The target was an HD domain-containing protein from Helcococcus.

Target sequence: MDIKKVEAYVKNKLEADKTGHDYQHIKRVVNNCKKIYENMSISDEDKNIIISAALVHDLIDYKLVDDIEKEKNKLIGLLEESNYKDSQIKEIIYIIENMSFSANIDGKKELSLLGKIVQDADRLDAIGAIGIARTFYYGGSKGHHMYDDLNKNQVRDLNKEEYLKGSTVIDHFYEKLLKIKDLMNTKEGLKITEERHKFMEEYLDNFYREVE

Starting minibinder sequence: MKTDAEEFREVYAAIKDMSYKEKARILRELIADPDVPPLLRLAYARLLDEFEFEKDPGIEGADEVAQEIAEVLDS

Structure prediction before any mutation:
């Protein structure tokens, strides 16, 4: 497995991406994988499969890519040329195809331990200090208000048009980011998640004090 | 006669498994179409935001949000 060749390909392909799916995201996910498995009994071969899956996981994500079959064939070719065995390629493809599916899709497929590690690592990048920064960056790019009525953890009473006009940046924390800890697959991933979750709670407490 | 909610559910079912680029293209056309009812255009804009959030790692739940939008349109 020539992981350096794979990494160079991913870096080249994503450096033109200015929508937030850049190579720095990939590097953080790889680092999260390493943090998760550092206290596990994982073979060197399985560590390389995890890192490879993390490197390539955005290349064939149906949420991100227009022609999935074309990109999948390119990825398989890259892995073949990079001295991956057929069984390793199949494992990597299975991980990345099944880590991005919604939990609400019928017939939810189970991830292997390796896939669970990669999925936890990917989810971690949505939260903590990086998650906070990305949420405001996204909201700013869409013209969303940062906040409106400040009642921490209070259910908002919205009419039909208000609901449909969308969420503030702070609403996104309560709707999505603060729920990510409940999605963790591994104890090791959950431990890191709890630290990042606590930081987000402290951030929100300080935010409300400055706006109230 | 189709309600706004029925029309919304049909559009969602048709696009939910497409790439983000195709979903966004279709929804932006519907949002800009003056023949589409105003509440329905707002509903499509809300759905587009949800698909954009799903691009982020670990963010899921478009089916649940789409169902909530349809229920709001029915209310």
């Amino acid at each position: 497995m020539d992981i350096k060749k794979v990494e160079a390909y991913v870096k080249n392909k994503l450096e033109a991406d200015k929508t937030g799916h850049d190579y720095q995201h990939i590097k953080r996910v790889v680092n999260n994988c390493k943090k998760i498995y550092e206290n596990m009994s994982i073979s060197d071969e399985d560590k390389n499969i995890i890192i490879s899956a993390a490197l390539v996981h955005d290349l064939i994500d149906y949420k991100l890519v227009d022609d999935i079959e074309k990109e999948k064939n390119k990825l398989i070719g890259l892995l073949e040329e990079s001295n991956y065995k057929d069984s390793q390629i199949k494992e990597i493809i299975y991980i990345i195809e099944n880590m991005s599916f919604s939990a609400n899709i019928d017939g939810k497929k189970e991830l292997s331990l390796l896939g669970k590690i990669v999925q936890d690592a990917d989810r971690l990048d949505a939260i903590g200090a990086i998650g906070i920064a990305r949420t405001f960056y996204y909201g700013g790019s869409k013209g969303h208000h940062m906040y409106d009525d400040l009642n921490k953890n209070q259910v908002r009473d919205l009419n039909k048009e208000e609901y449909l006009k969308g969420s503030t940046v702070i609403d996104h924390f309560y709707e999505k980011l603060l729920k990510i800890k409940d999605l963790m697959n591994t104890k090791e991933g959950l431990k890191i998640t709890e630290e990042r979750h606590k930081f987000m709670e402290e951030y929100l407490d300080n935010f409300y004090r400055e706006v109230e | 006669m189709k309600t706004d909610a029925e029309e919304f559910r049909e559009v969602y079912a048709a696009i939910k498994d497409m790439s983000y680029k195709e979903k966004a293209r279709i929804l932006r056309e519907l949002i800009a179409d003056p023949d589409v009812p105003p509440l329905l255009r707002l509903a499509y804009a809300r759905l587009l935001d949800e698909f954009e959030f799903e691009k982020d790692p670990g963010i899921e739940g478009a089916d649940e949000v789409a169902q909530e939008i349809a229920e709001v349109l029915d209310s």

All structures and binding effects described here were predicted by computation, and none should be taken as an experimental result.

The first design made the binder edits R46Y/D49Q/F53L/V65I, and its predicted affinity was lower than that of the starting sequence. R46 had rested against target L164, D49 had hydrogen-bonded to target Y138 and H144, and F53 had lain against target Y138 and H172, while V65 only grazed the target. The variant could not be placed reliably, so no single edit could be blamed.

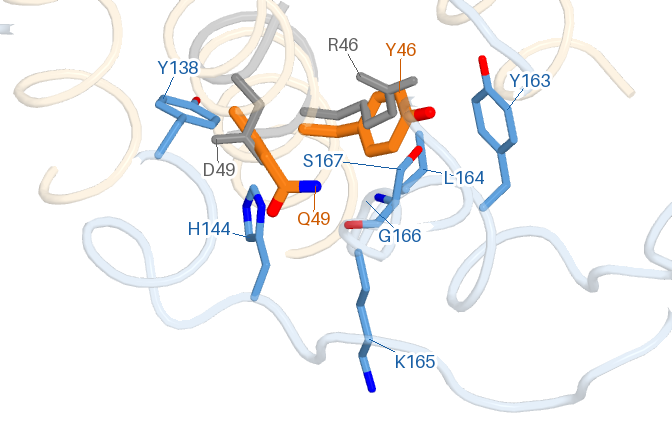
R46Y/D49Q laid onto the earlier pose near target Y138, H144 and L164, with old side chains in gray, new ones in orange and target residues in blue. Dashes in these pictures mark polar contacts in a single prediction; some don't hold up in repeat predictions, and the text doesn't count them.

A43Y/E52M/F53L was predicted to impair binding when combined with I69Q. Binder A43 and I69 had both touched target L164, and E52 and F53 had both touched target Y138. No dependable pose emerged. Crowding or added polarity around the leucine may have mattered, as may the loss of the F53 ring.

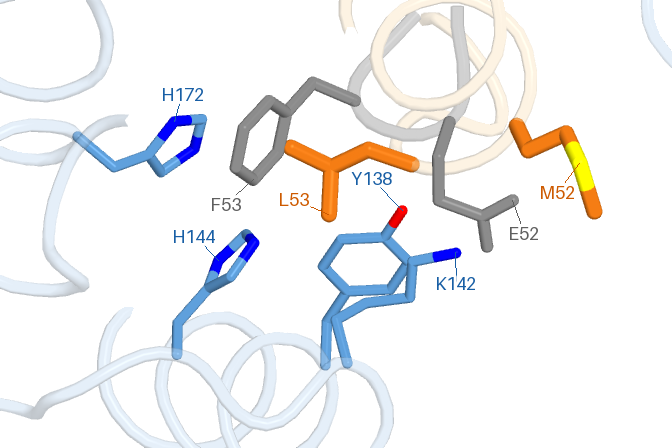
F53L/E52M beside target Y138, K142, H144 and H172.

With Y20L/E50R/E52S/E60D, the modelled interaction got weaker. Binder E50 and E60 had formed salt bridges with target K176 and R123, respectively, E52 had met target Y138, and Y20 had made a backbone hydrogen bond with target K63. Reversing one charge and shortening another acid could have disrupted those bridges, but the new pose was too uncertain to tell.

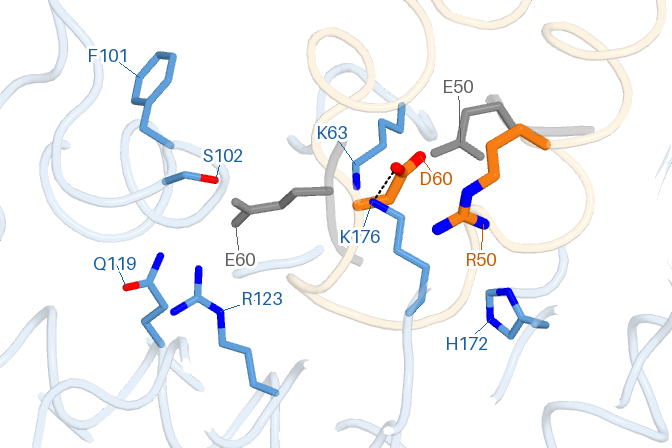
E60D/E50R among target K63, S102, R123 and K176.

R46Y alone was computed to be unfavorable. The binder's arginine had leaned on target L164, and the tyrosine variant had no trustworthy placement. The contacts did not explain the loss, and the starting sequence remained the current lead.

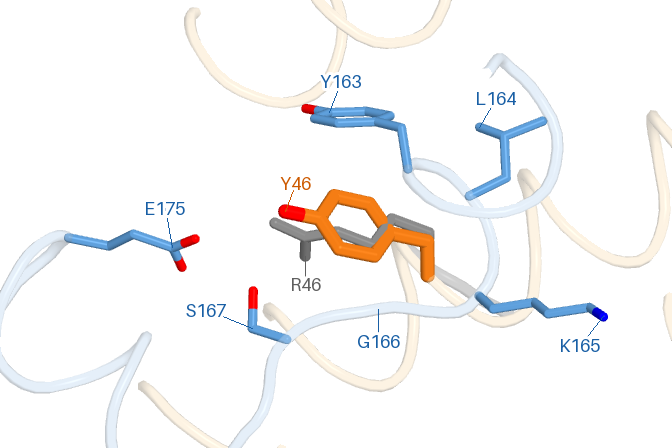
R46Y laid onto the earlier pose near target Y163, L164, S167 and E175.

P57M was predicted to improve binding greatly and became the current lead. The proline, in the binder's third helix, had sat against target H25 and D122. The binder shifted, and the methionine lay against target R134 and T135, with a backbone hydrogen bond to R134. Binder D56 also gained a backbone bond to R134, while F53 gained one to target Y138 and a contact with target K176. Replacing a rigid proline with a flexible, nonpolar residue probably let this stretch of helix seat better.

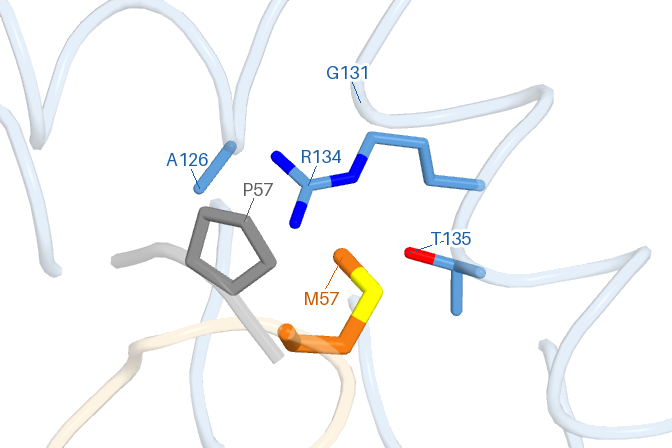
P57M near target A126, R134 and T135, with the old binder laid onto the new pose.

Predicted affinity was much lower for S19L/F53H/M57Q/L73W than for the current lead. Binder S19 and L73 had been marginal to the interface, whereas F53 had nestled among target Y138, H172 and K176, and M57 against target R134 and T135. No reliable complex was obtained. Making both of these nonpolar side chains polar was a plausible cause, though neither edit was isolated.

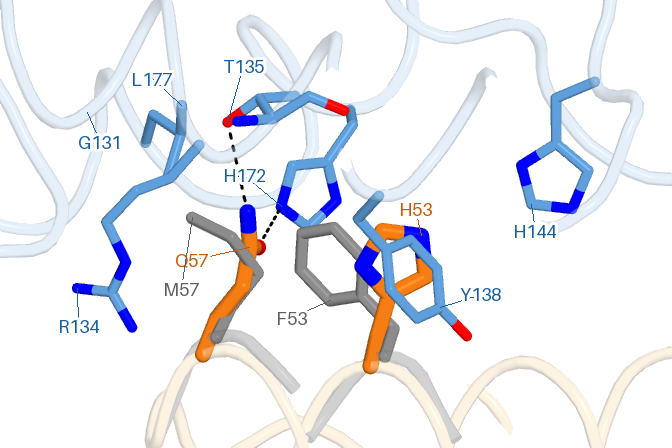
F53H/M57Q near target R134, T135, Y138 and H172.

R46A/E50W/F53Y/M57D was computed to be strongly unfavorable. It removed the binder arginine that by then hydrogen-bonded to target S167 and the glutamate paired with target K176. It also added a hydroxyl to F53 and put a charge where M57 had met target R134 and T135. Without a credible pose, these effects could not be separated.

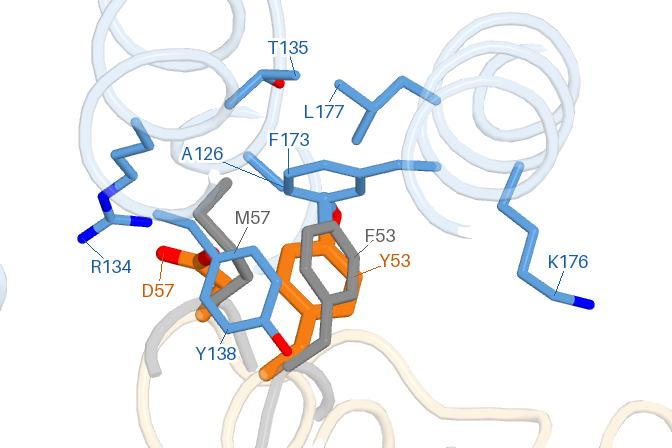
F53Y/M57D near target R134, T135, Y138 and K176.

The modelled interaction got much weaker with A43Q/F53V/M57I/E60D. Binder A43 had touched target L164, and E60, in the shifted pose, had paired with target K63. Positions 53 and 57 stayed nonpolar, but valine and isoleucine branch close to the backbone, suit helices less well and have less reach. Hydrophobicity alone may therefore have been insufficient, although the placement was uncertain and the other edits could have contributed.

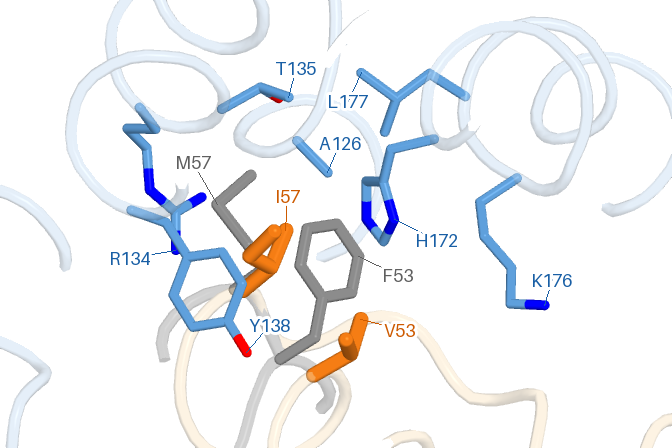
M57I/F53V near target A126, R134, Y138 and H172.

E50Q/E54G/K55D/E64D gave a higher predicted affinity and was carried forward as the current lead. Binder position 50 traded its salt bridge with target K176 for a hydrogen bond to target E175, an acid that a neutral amide should tolerate better than a glutamate would. Position 55 left target L64 and formed a salt bridge with target K63, despite the like charge of target D61 nearby. G54 gave up the glutamate's contact with K63, and binder D64 preserved the bridge to target K179. Elsewhere, binder D49 gained a hydrogen bond to target H172. The credit belonged to the set as a whole.

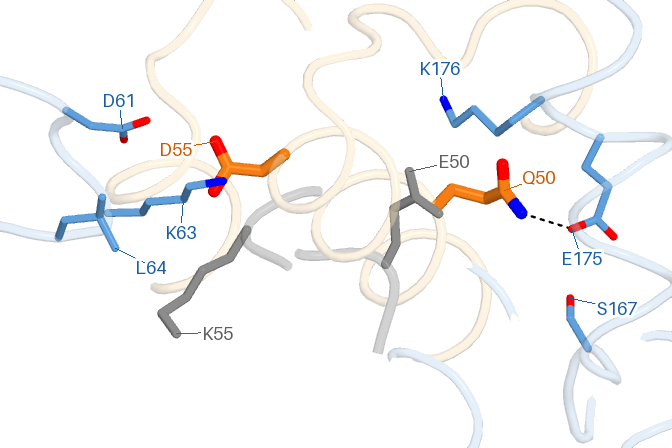
K55D/E50Q near target D61, K63, E175 and K176.

R46Y/I69L was computed to be favorable, and both edits joined the current lead. Binder R46 had formed a salt bridge with target E175 but sat close to the positive charge of target K152. The tyrosine spread across target K152, Y163, L164 and G166 and hydrogen-bonded to S167 and E175, plausibly retaining polar bonds without the repulsion. Binder L69 kept the contact with target Y163 but not with L164, and binder D49 and Q50 gained hydrogen bonds to target H144 and S167, respectively. Since R46Y had been unfavorable in the starting sequence, any benefit from it apparently depended on the intervening edits or on I69L.

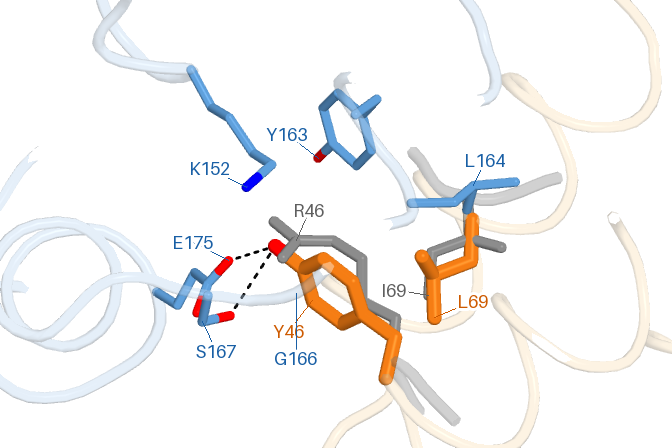
R46Y/I69L near target K152, Y163, L164, S167 and E175.

E52G was predicted to impair binding severely. The binder's glutamate had lain along target Y138 and formed a salt bridge with target K142, whereas glycine only brushed Y138. The pose moved, and binder Y46 and Q50 lost their hydrogen bonds to target S167. The missing side chain and a more flexible helix could both have contributed.

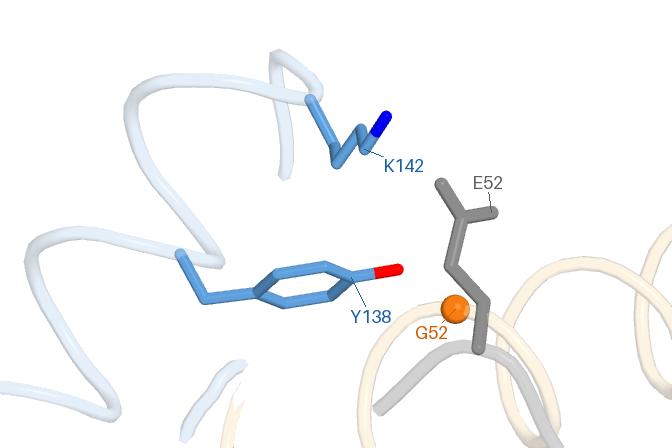
E52G beside target Y138 and K142.

Y20F/G61K left predicted affinity far lower. Binder F20 kept the tyrosine's contact with target K63 and added Y62. In the loop, binder G61 had made a backbone hydrogen bond to target K176, but the lysine met target F101 instead. The binder was displaced, and Y46 lost its bonds to target S167 and E175. The loop may have needed glycine's flexibility, though the lost hydroxyl at position 20 could not be excluded.

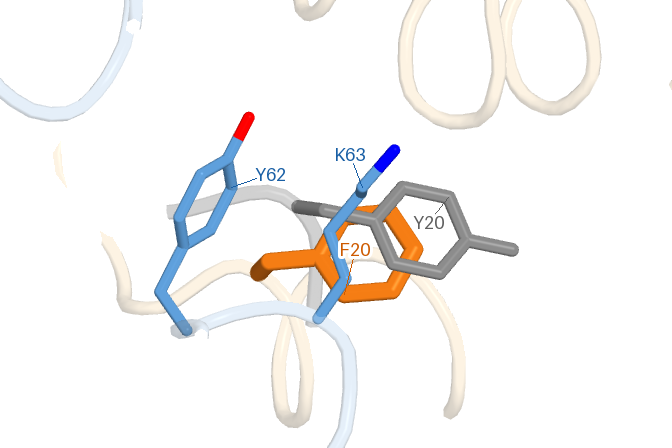
Y20F beside target Y62 and K63.

With D49Q alone, the modelled interaction got far weaker. The binder's aspartate had hydrogen-bonded to target Y138, H144 and H172. Glutamine still touched H144 but bonded instead to the backbone of target S167. In the altered pose, binder Y46 lost its bond to S167 and E52 lost contact with Y138. The short, charged carboxylate evidently suited this cluster of rings better than a longer, neutral amide.

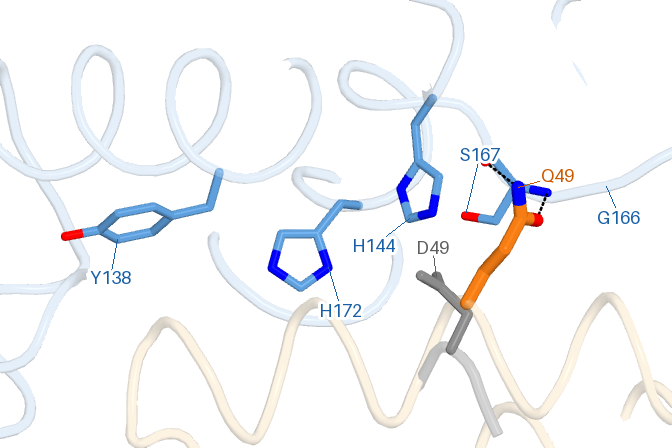
D49Q among target Y138, H144, S167 and H172.

D17Y/K23R was computed to be highly unfavorable. Binder D17 had sat near the like-charged target D106, and K23 had made no persistent contact. The new tyrosine reached target G107 and the arginine reached target F101, but the binder moved, separating L39 from target L164 and Y46 from target K152 and G166. The peripheral gains seemed to come at the expense of the main interface.

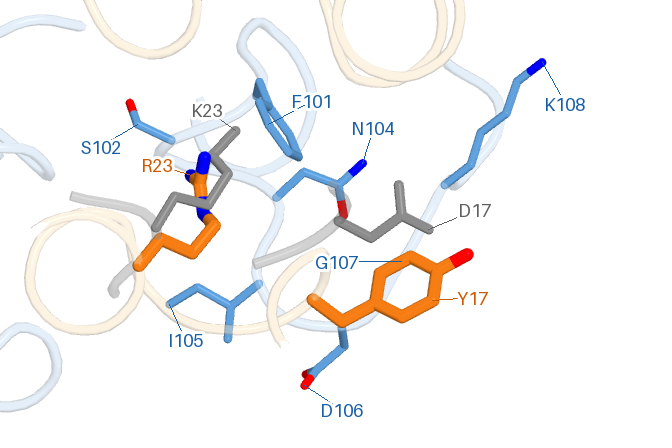
D17Y/K23R near target F101, D106 and G107.

Predicted affinity was much lower after K21W/Q50N/I59T/V65H. Binder K21 had only skimmed target Y62, but Q50 had hydrogen-bonded to target S167 and E175, I59 had fitted against target A126 and I180, and V65 had touched E175. The variant found no convincing pose. A shorter amide at 50 and a more polar residue at 59 were possible culprits.

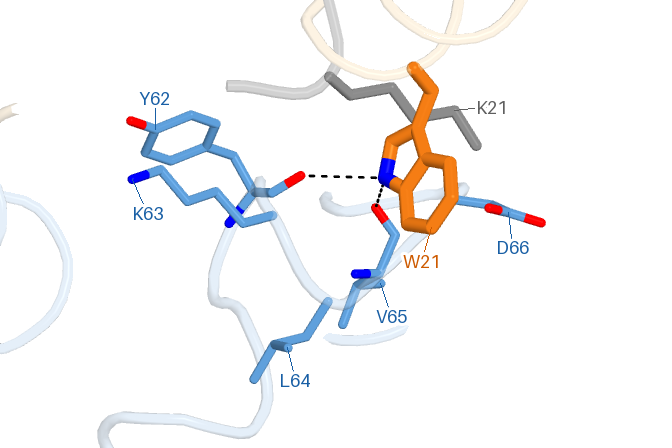
K21W near target Y62, K63 and D66.

D17V/K23F was predicted to impair binding substantially. Valine removed the binder's charge near target D106, but neither new side chain held a lasting contact. The pose changed, and binder Y46 lost target K152, G166 and S167. Local contacts did not explain that movement, but once again removing the apparent repulsion brought no net gain.

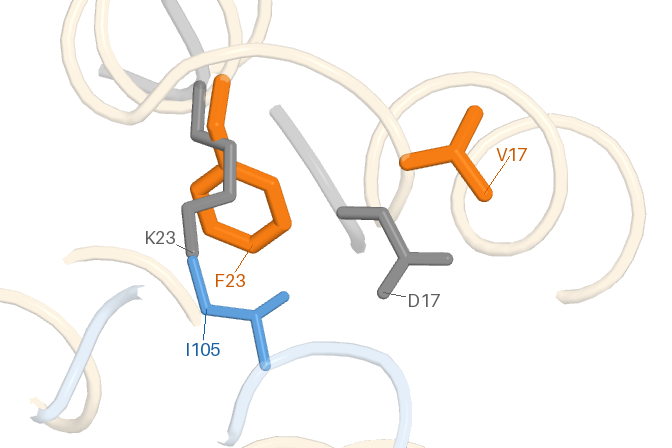
D17V/K23F near target I105, with the old binder laid onto the new pose.

L73N was computed to be very unfavorable. The leucine, in the binder's fourth helix, had bonded to target K160 through its backbone, which asparagine could in principle also have done. No reliable pose remained, and that contact did not explain the loss. Asparagine may have destabilized the helix or the binder's own packing.

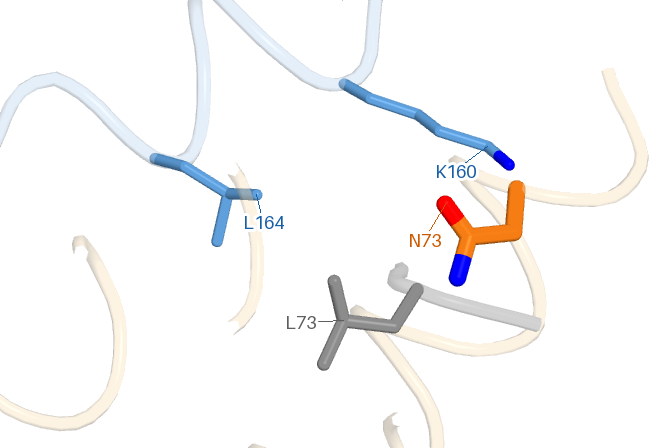
L73N laid onto the earlier pose near target K160 and L164.

The best design overall was the one completed by R46Y/I69L, carrying R46Y/E50Q/E54G/K55D/P57M/E64D/I69L in all. Its predicted affinity was far higher than that of the start, and its interface was modelled with confidence.

Final sequence: MKTDAEEFREVYAAIKDMSYKEKARILRELIADPDVPPLLRLAYAYLLDQFEFGDDMGIEGADDVAQELAEVLDS

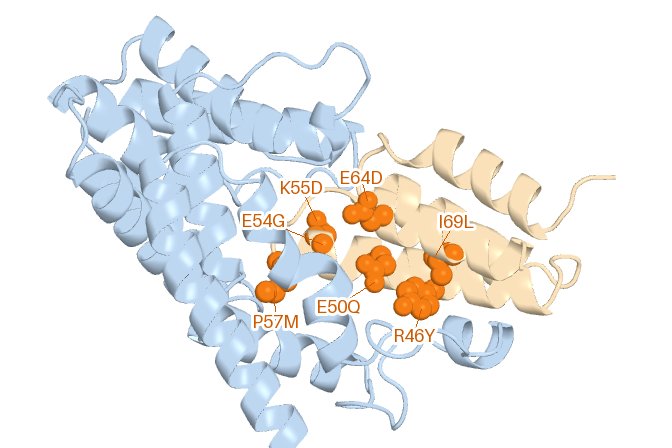
The whole final complex, with the target in pale blue, the binder in pale orange and side chains that differ from the start as orange spheres.

The predictions favored an interface carried by the binder's third helix. Single edits gave the clearest support to methionine over proline at 57, finally beside target A126 and R134, to aspartate at 49 for target Y138, H144 and H172, and to glutamate at 52 for target Y138 and K142. Phenylalanine at 53 lay among target T135, Y138, H172, K176 and L177, and every design replacing it fared worse, though always with other edits. Tyrosine at 46 and glutamine at 50 supplied neutral hydrogen-bonding groups for target S167 and E175, with the tyrosine favored only in the later context.

Around that helix, the preferred model placed binder L39, L42, L69 and V72 over the patch around target Y163 and L164, and binder I59 against target A126 and I180. It retained glycine at 61 and an acid at 64 facing target K179. The predictions argued against glutamine at 49, glycine at 52 and asparagine at 73, and more tentatively against polar or beta-branched residues at 53 and 57. They also discouraged the paired edits at 17 and 23, which disturbed the pose and cost binder Y46 some of its contacts.